Q: The target is a bacterial DapH/DapD/GlmU-related protein, with this sequence: KEVFIKRPFWAHVHISVMSSVSIGDNVLMASHIYIADNSHGFYGGGAQSSPDIPPIKRDYKIAPISIGNNVWIGEGVVIMPGVIIGDGSVIGANSTVTKSIPPNSIAVGQPAKVIKLFDRESQQWIMN

The starting design is a 70-residue minibinder: GFTPIIELPEIPRKVAEEIKRNLPDLPVTYDDQGILTIIFTDETPAFRYESDNVILIREEDGSIKFRLKN

Modelled complex:
């Protein structure tokens, strides 16, 4: 169980850690952000949790979270277990990040989707 | 400044009590489900604490390291 958070620039953030959460350099976070590498139950993939079992008794889904360098995370963002946010990316306000975000990307929504990618050749953010 | 609330489920009571004893100025709660909550505020100074059971460090630049030892 580890937490590594480097030189932050920001306000109120709630981080729940059962395995590992790491946050890189020059990350900007607004307020009311929730980051958790754990949740109750499995609802996709192989073996899944029964709805007849109280949620508190379901197995924990635990998967490490990693946030890269130069990331900007807007107000009210939720980051779910197992998410990797690549360097230079932007997460729009009130987004729910359920899947990893590639570097140099802008993602928004519930669930978050990549809407722009940074193109190195043109030096512009291009619609995805 | 950096003022996260860090929630750590499944922390042994002995470790939670050790942290409370040795870092009395750090706001810490421990509930009946074994969840240790550490509240960092703008008033929280830098510190370094390490024992056989736990590492908890807040650097001068606001960086935080936590590790539960087995």

A: Every structure and binding outcome here is a computational prediction, not a measured result.

Q: How does the binder fare with E7S+S63T?

A: It ranks worse. In the starting design, E7 on the binder's first strand lies against target H14 and S16 and hydrogen bonds to S16, while S63 on its sixth strand bonds to the backbone of target R7. The model cannot place the variant reliably, so its contacts are unknown, and neither mutation can be blamed alone.

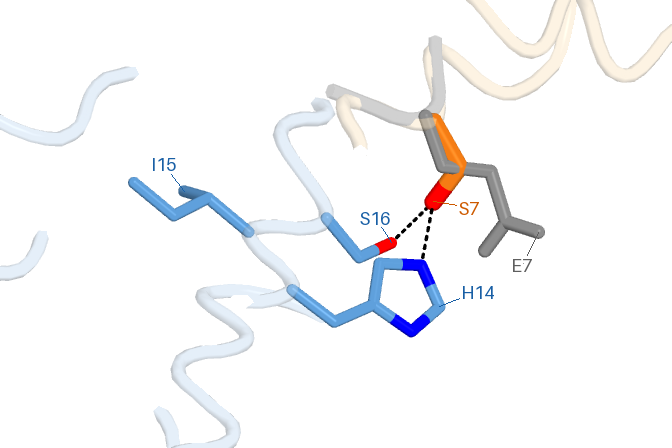
E7S beside target H14, I15 and S16, with the old side chain in gray, the new one in orange and target residues in blue. Dashes in these pictures mark polar contacts in a single prediction; a bond that most other predictions lack is treated as absent in the text.

Q: What does F2Y do?

A: Predicted affinity increases, and this variant becomes the parent sequence. The phenylalanine, in a loop ahead of the first strand, rests against target I5 and P8, whereas the tyrosine only grazes target W10 and A11. Its added hydroxyl may favor a more exposed position, but these lighter contacts do not explain the gain.

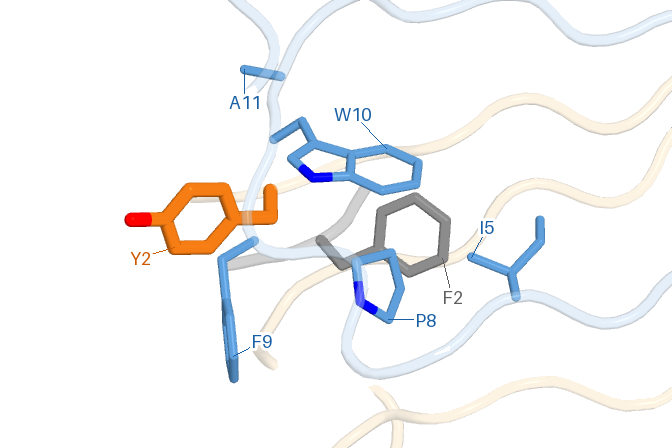
F2Y with target I5, P8, F9, W10 and A11.

Q: And T3F, next door?

A: That variant is inferior by the score. Threonine, on the first strand, brushes target W10 and A11, and phenylalanine makes equally faint contact with target P8 and W10. The binder seems to give up a good strand-forming residue for a ring that finds little to cover.

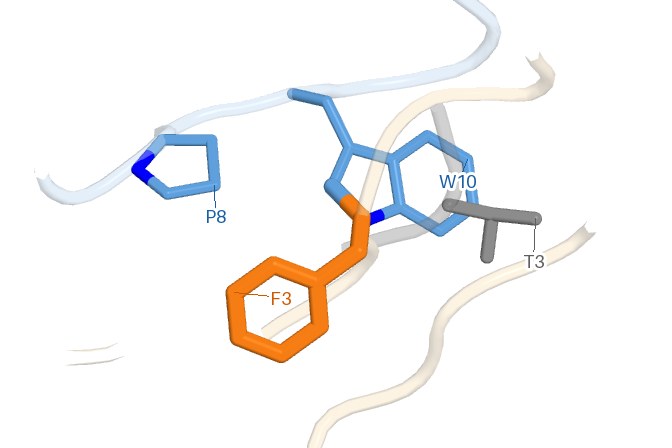
T3F near target P8 and W10.

Q: What about T3Y+F66H?

A: It ranks far worse. Binder T3 has only light contact with target W10 and A11, but F66, on the sixth strand, sits against target K1 and V3 and pairs with the V3 backbone. A more polar ring there could be costly, though the variant has no dependable bound structure and the two mutations cannot be separated.

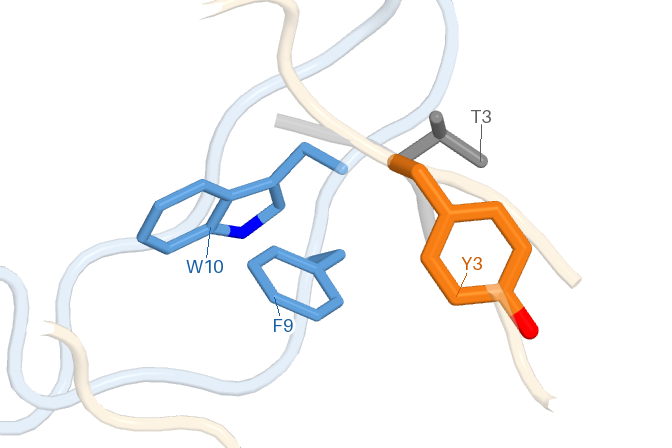
T3Y near target F9 and W10.

Q: What happens with L8F+L68E?

A: The binder is more likely to bind, by the model, and both mutations join the parent sequence. On the first strand, L8 touches target K1, while the larger phenylalanine also reaches the hydrophobic target residues V3 and V17. On the sixth strand, E68 keeps leucine's contact and backbone hydrogen bond with target K1 and adds a salt bridge to it. Elsewhere, binder E10 gains a backbone hydrogen bond to target K1, and binder F66 loses its packing with target V3. Either mutation, or both, could supply the benefit.

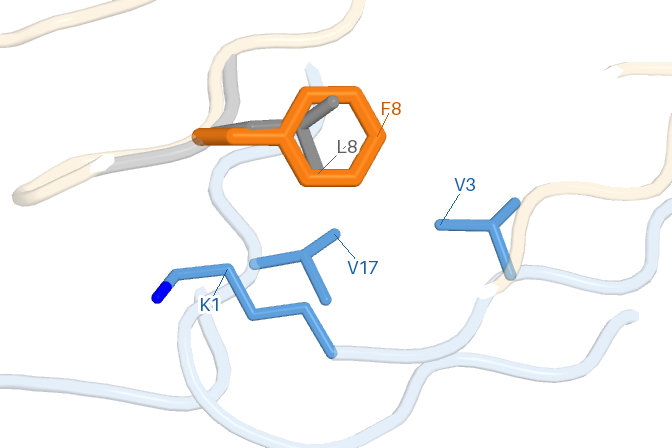
L8F with target K1, V3 and V17.

Q: How does I6V compare?

A: Predicted affinity decreases. Isoleucine at this first-strand position leans on target V3, but valine, one carbon smaller, only skims target V3, I15 and V17. The extra reach probably helps fill this hydrophobic patch, and I6 stays.

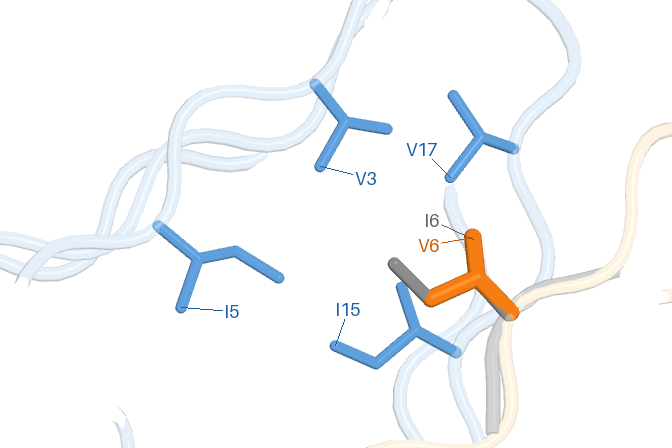
I6V among target V3, I5, I15 and V17.

Q: What is the effect of Y2E?

A: The ranking is about the same, so the parent sequence keeps tyrosine. In that sequence, Y2 now forms a backbone hydrogen bond with target H12, while glutamate has only glancing contact with target W10, A11 and H12. That bond at the binder's tip appears to count for little.

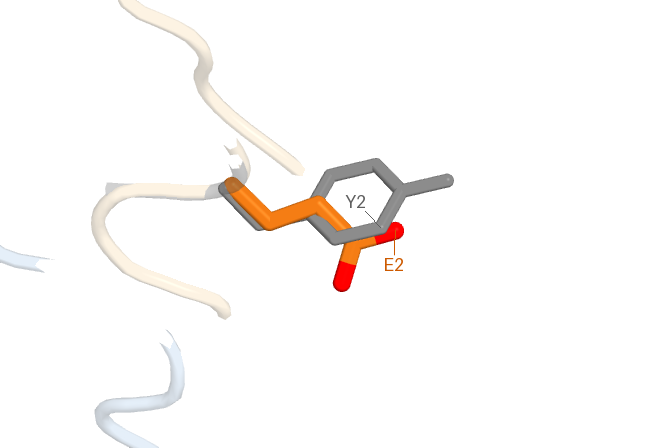
Y2E, with no target residue near enough to be drawn.

Q: And R67H, on the sixth strand?

A: Predicted affinity is essentially unchanged. Arginine sits at the fringe of target K1 and E2, whereas histidine lies against that glutamate and hydrogen bonds to it. The closer contact brings no evident advantage, and R67 is retained.

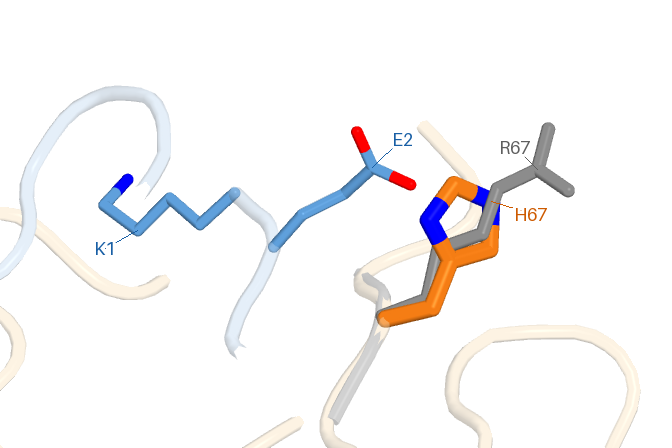
R67H beside target K1 and E2.

Q: What does E68W do?

A: It is far inferior by the score. Tryptophan keeps the backbone hydrogen bond to target K1 and touches target K1 and E2, but it cannot form glutamate's salt bridge. Binder F8 and P9 also lose their respective packing and hydrogen bond with target K1, and binder I6 trades target V3 for I15. The missing charge is a likely cause, perhaps compounded by the bulky ring disturbing its neighbors.

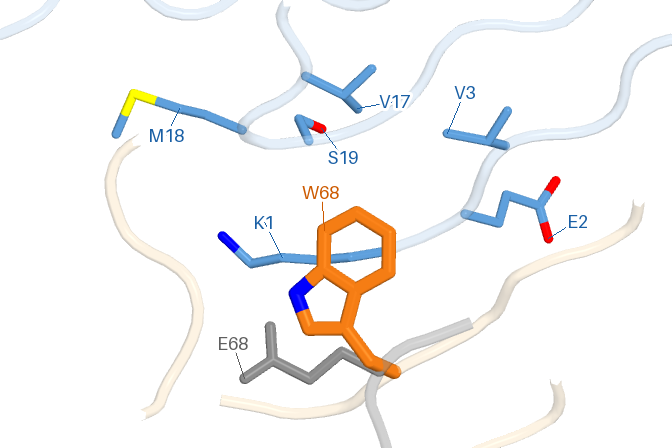
E68W with target K1, E2, V3, V17 and M18.

Q: How about P4L?

A: This variant ranks better and becomes the parent sequence. Proline, on the first strand, contacts target P8, W10, V13 and I15, and leucine keeps all but P8. Nearby, binder Y2 settles against target P8, while binder T3 gains a backbone hydrogen bond with target A11 and contact with target H12. Leucine plausibly preserves the hydrophobic fit while relieving proline's backbone constraint, letting the strand pair further along the target.

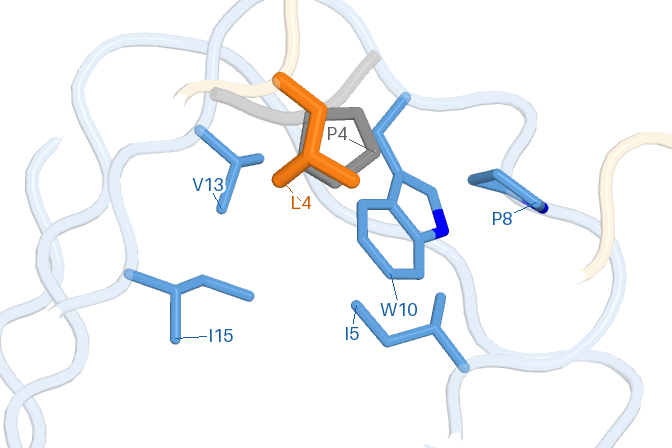
P4L among target I5, P8, W10, V13 and I15.

Q: With L4 in place, what does Y2E do?

A: It comes out about level by the score and is not carried forward. Tyrosine now lies against target P8, W10 and A11, and glutamate keeps only W10, while binder S63 picks up contact with target K6. The ring's broader contact seems dispensable.

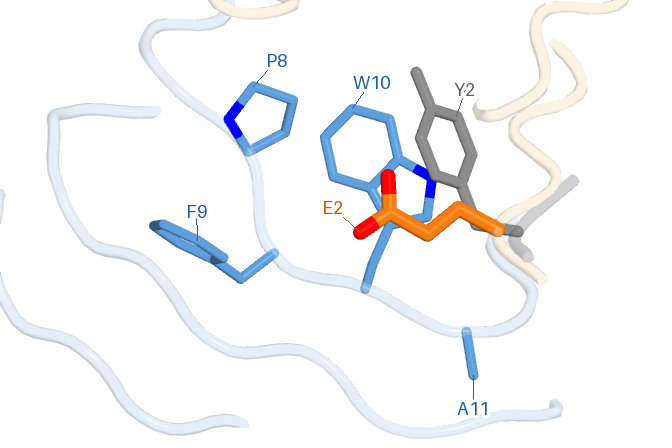
Y2E near target P8, F9, W10 and A11.

Q: What happens with E7M?

A: Predicted affinity decreases. In the parent sequence, E7 lies across target H14 and S16 and hydrogen bonds to H14. Methionine preserves the S16 contact and the backbone pairing with target I15 and V17, but loses both interactions with the histidine. This polar patch appears to prefer a hydrogen-bonding partner.

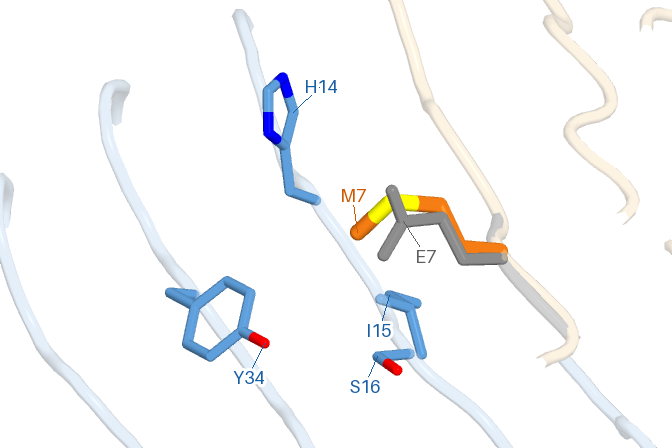
E7M with target H14, I15, S16 and Y34.

Q: And E10I, in the loop after the first strand?

A: The model finds it about as likely to bind, so E10 stays. Both residues rest against target M18 and Y60 and make a backbone hydrogen bond to target K1, although binder I11 loses its contact with that lysine. The charge at position 10 seems unimportant.

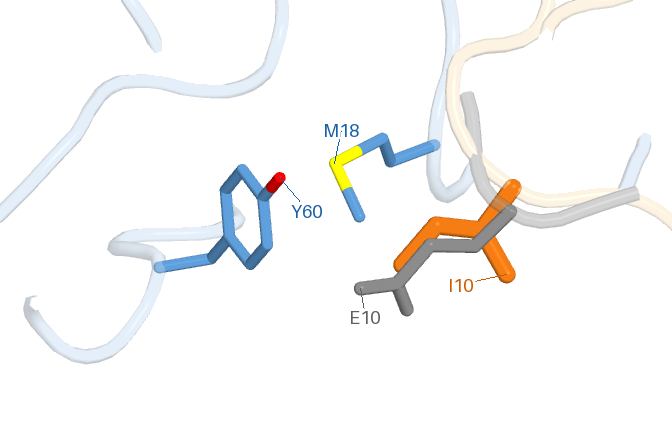
E10I beside target M18 and Y60.

Q: How does E7F fare?

A: It ranks worse. Phenylalanine retains glutamate's contact with target H14 and S16, along with the backbone pairing, but cannot make the hydrogen bond to H14. This suggests that covering the histidine is no substitute for bonding to it.

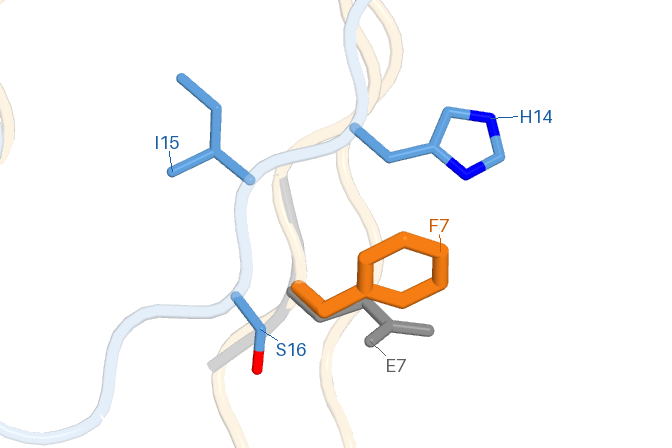
E7F beside target H14, I15 and S16.

Q: What about E68R?

A: Predicted affinity decreases sharply. Arginine keeps the backbone hydrogen bond with target K1 but loses the salt bridge and the packing. Binder E10 also loses its bond to that lysine, and binder T3 its contact with target H12. A positive side chain probably repels the lysine, and together with E68W this points to the value of a negative charge here.

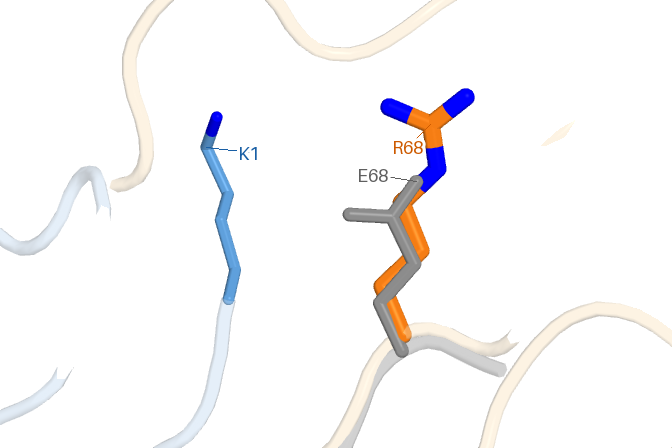
E68R next to target K1.

Q: What does E7L do?

A: The variant is less likely to bind, by the model. Like methionine, leucine holds the backbone pairing and the contact with target S16 but lets go of target H14. Binder E10 also parts from target Y60, and binder I11 from target K1. All three hydrophobic replacements lack the hydrogen bond to target H14, making its loss a plausible shared cause.

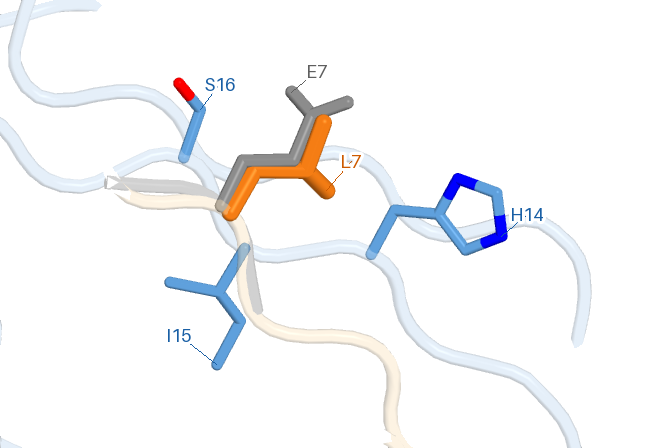
E7L with target H14, I15 and S16.

Q: And F8H?

A: That ranks far worse. Phenylalanine nestles against target K1, V3 and V17, while histidine scarcely reaches them, and binder E68 loses its packing against that lysine. A smaller, more polar ring is presumably a poor match for two valines and the hydrocarbon stem of a lysine.

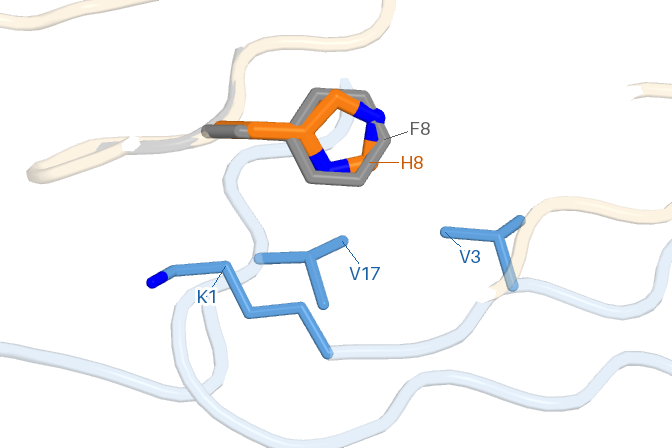
F8H among target K1, V3 and V17.

Q: How does Y2E+K20M compare?

A: Predicted affinity stays about the same, and neither mutation is kept. Glutamate again touches only target W10, where tyrosine also meets target P8 and A11. Position 20, on the binder's first helix, has no consistent contact with the target as either lysine or methionine. Binder E10 loses its contact with target Y60, with no apparent net cost.

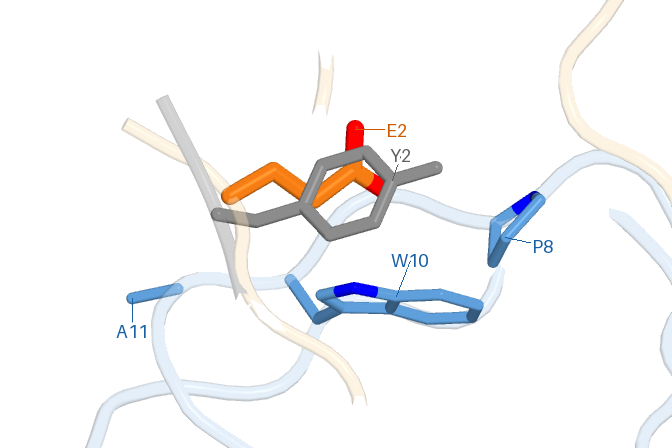
Y2E beside target P8, W10 and A11.

Q: Which design is best overall?

A: The one carrying F2Y+P4L+L8F+L68E, which ranks far better than the start and has a confidently predicted interface. Its sequence is: GYTLIIEFPEIPRKVAEEIKRNLPDLPVTYDDQGILTIIFTDETPAFRYESDNVILIREEDGSIKFREKN

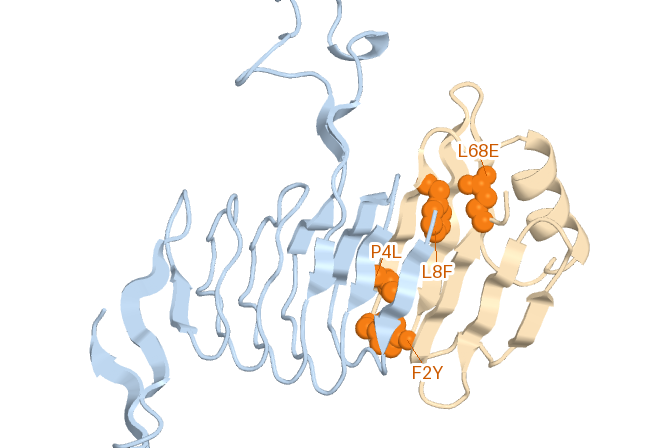
The whole final complex, with the target in pale blue, the binder in pale orange and the side chains that differ from the start as orange spheres.

Q: What does this target want from a binder?

A: The predictions favor two binder strands that pair with the target's backbone. The first uses positions 3, 5 and 7 to bond with target A11, V13, I15 and V17, and the sixth uses positions 64, 66 and 68 to bond with target I5, V3 and K1.

On that framework, they favor hydrophobic side chains large enough to meet the target's nonpolar surface: leucine at binder position 4 against target W10, V13 and I15, isoleucine at 6 against target V3, and phenylalanine at 8 against target K1, V3 and V17. They also favor glutamate at 7, to hydrogen bond with target H14, and at 68, to form a salt bridge with target K1. Binder positions 2, 10 and 67 look more tolerant, though tyrosine outranks phenylalanine at 2.

By the model, the choices most worth avoiding are tryptophan or arginine at 68 and histidine at 8, along with the combination T3Y+F66H. The predictions also disfavor phenylalanine at 3, proline at 4, the shorter valine at 6 and a hydrophobic side chain at 7.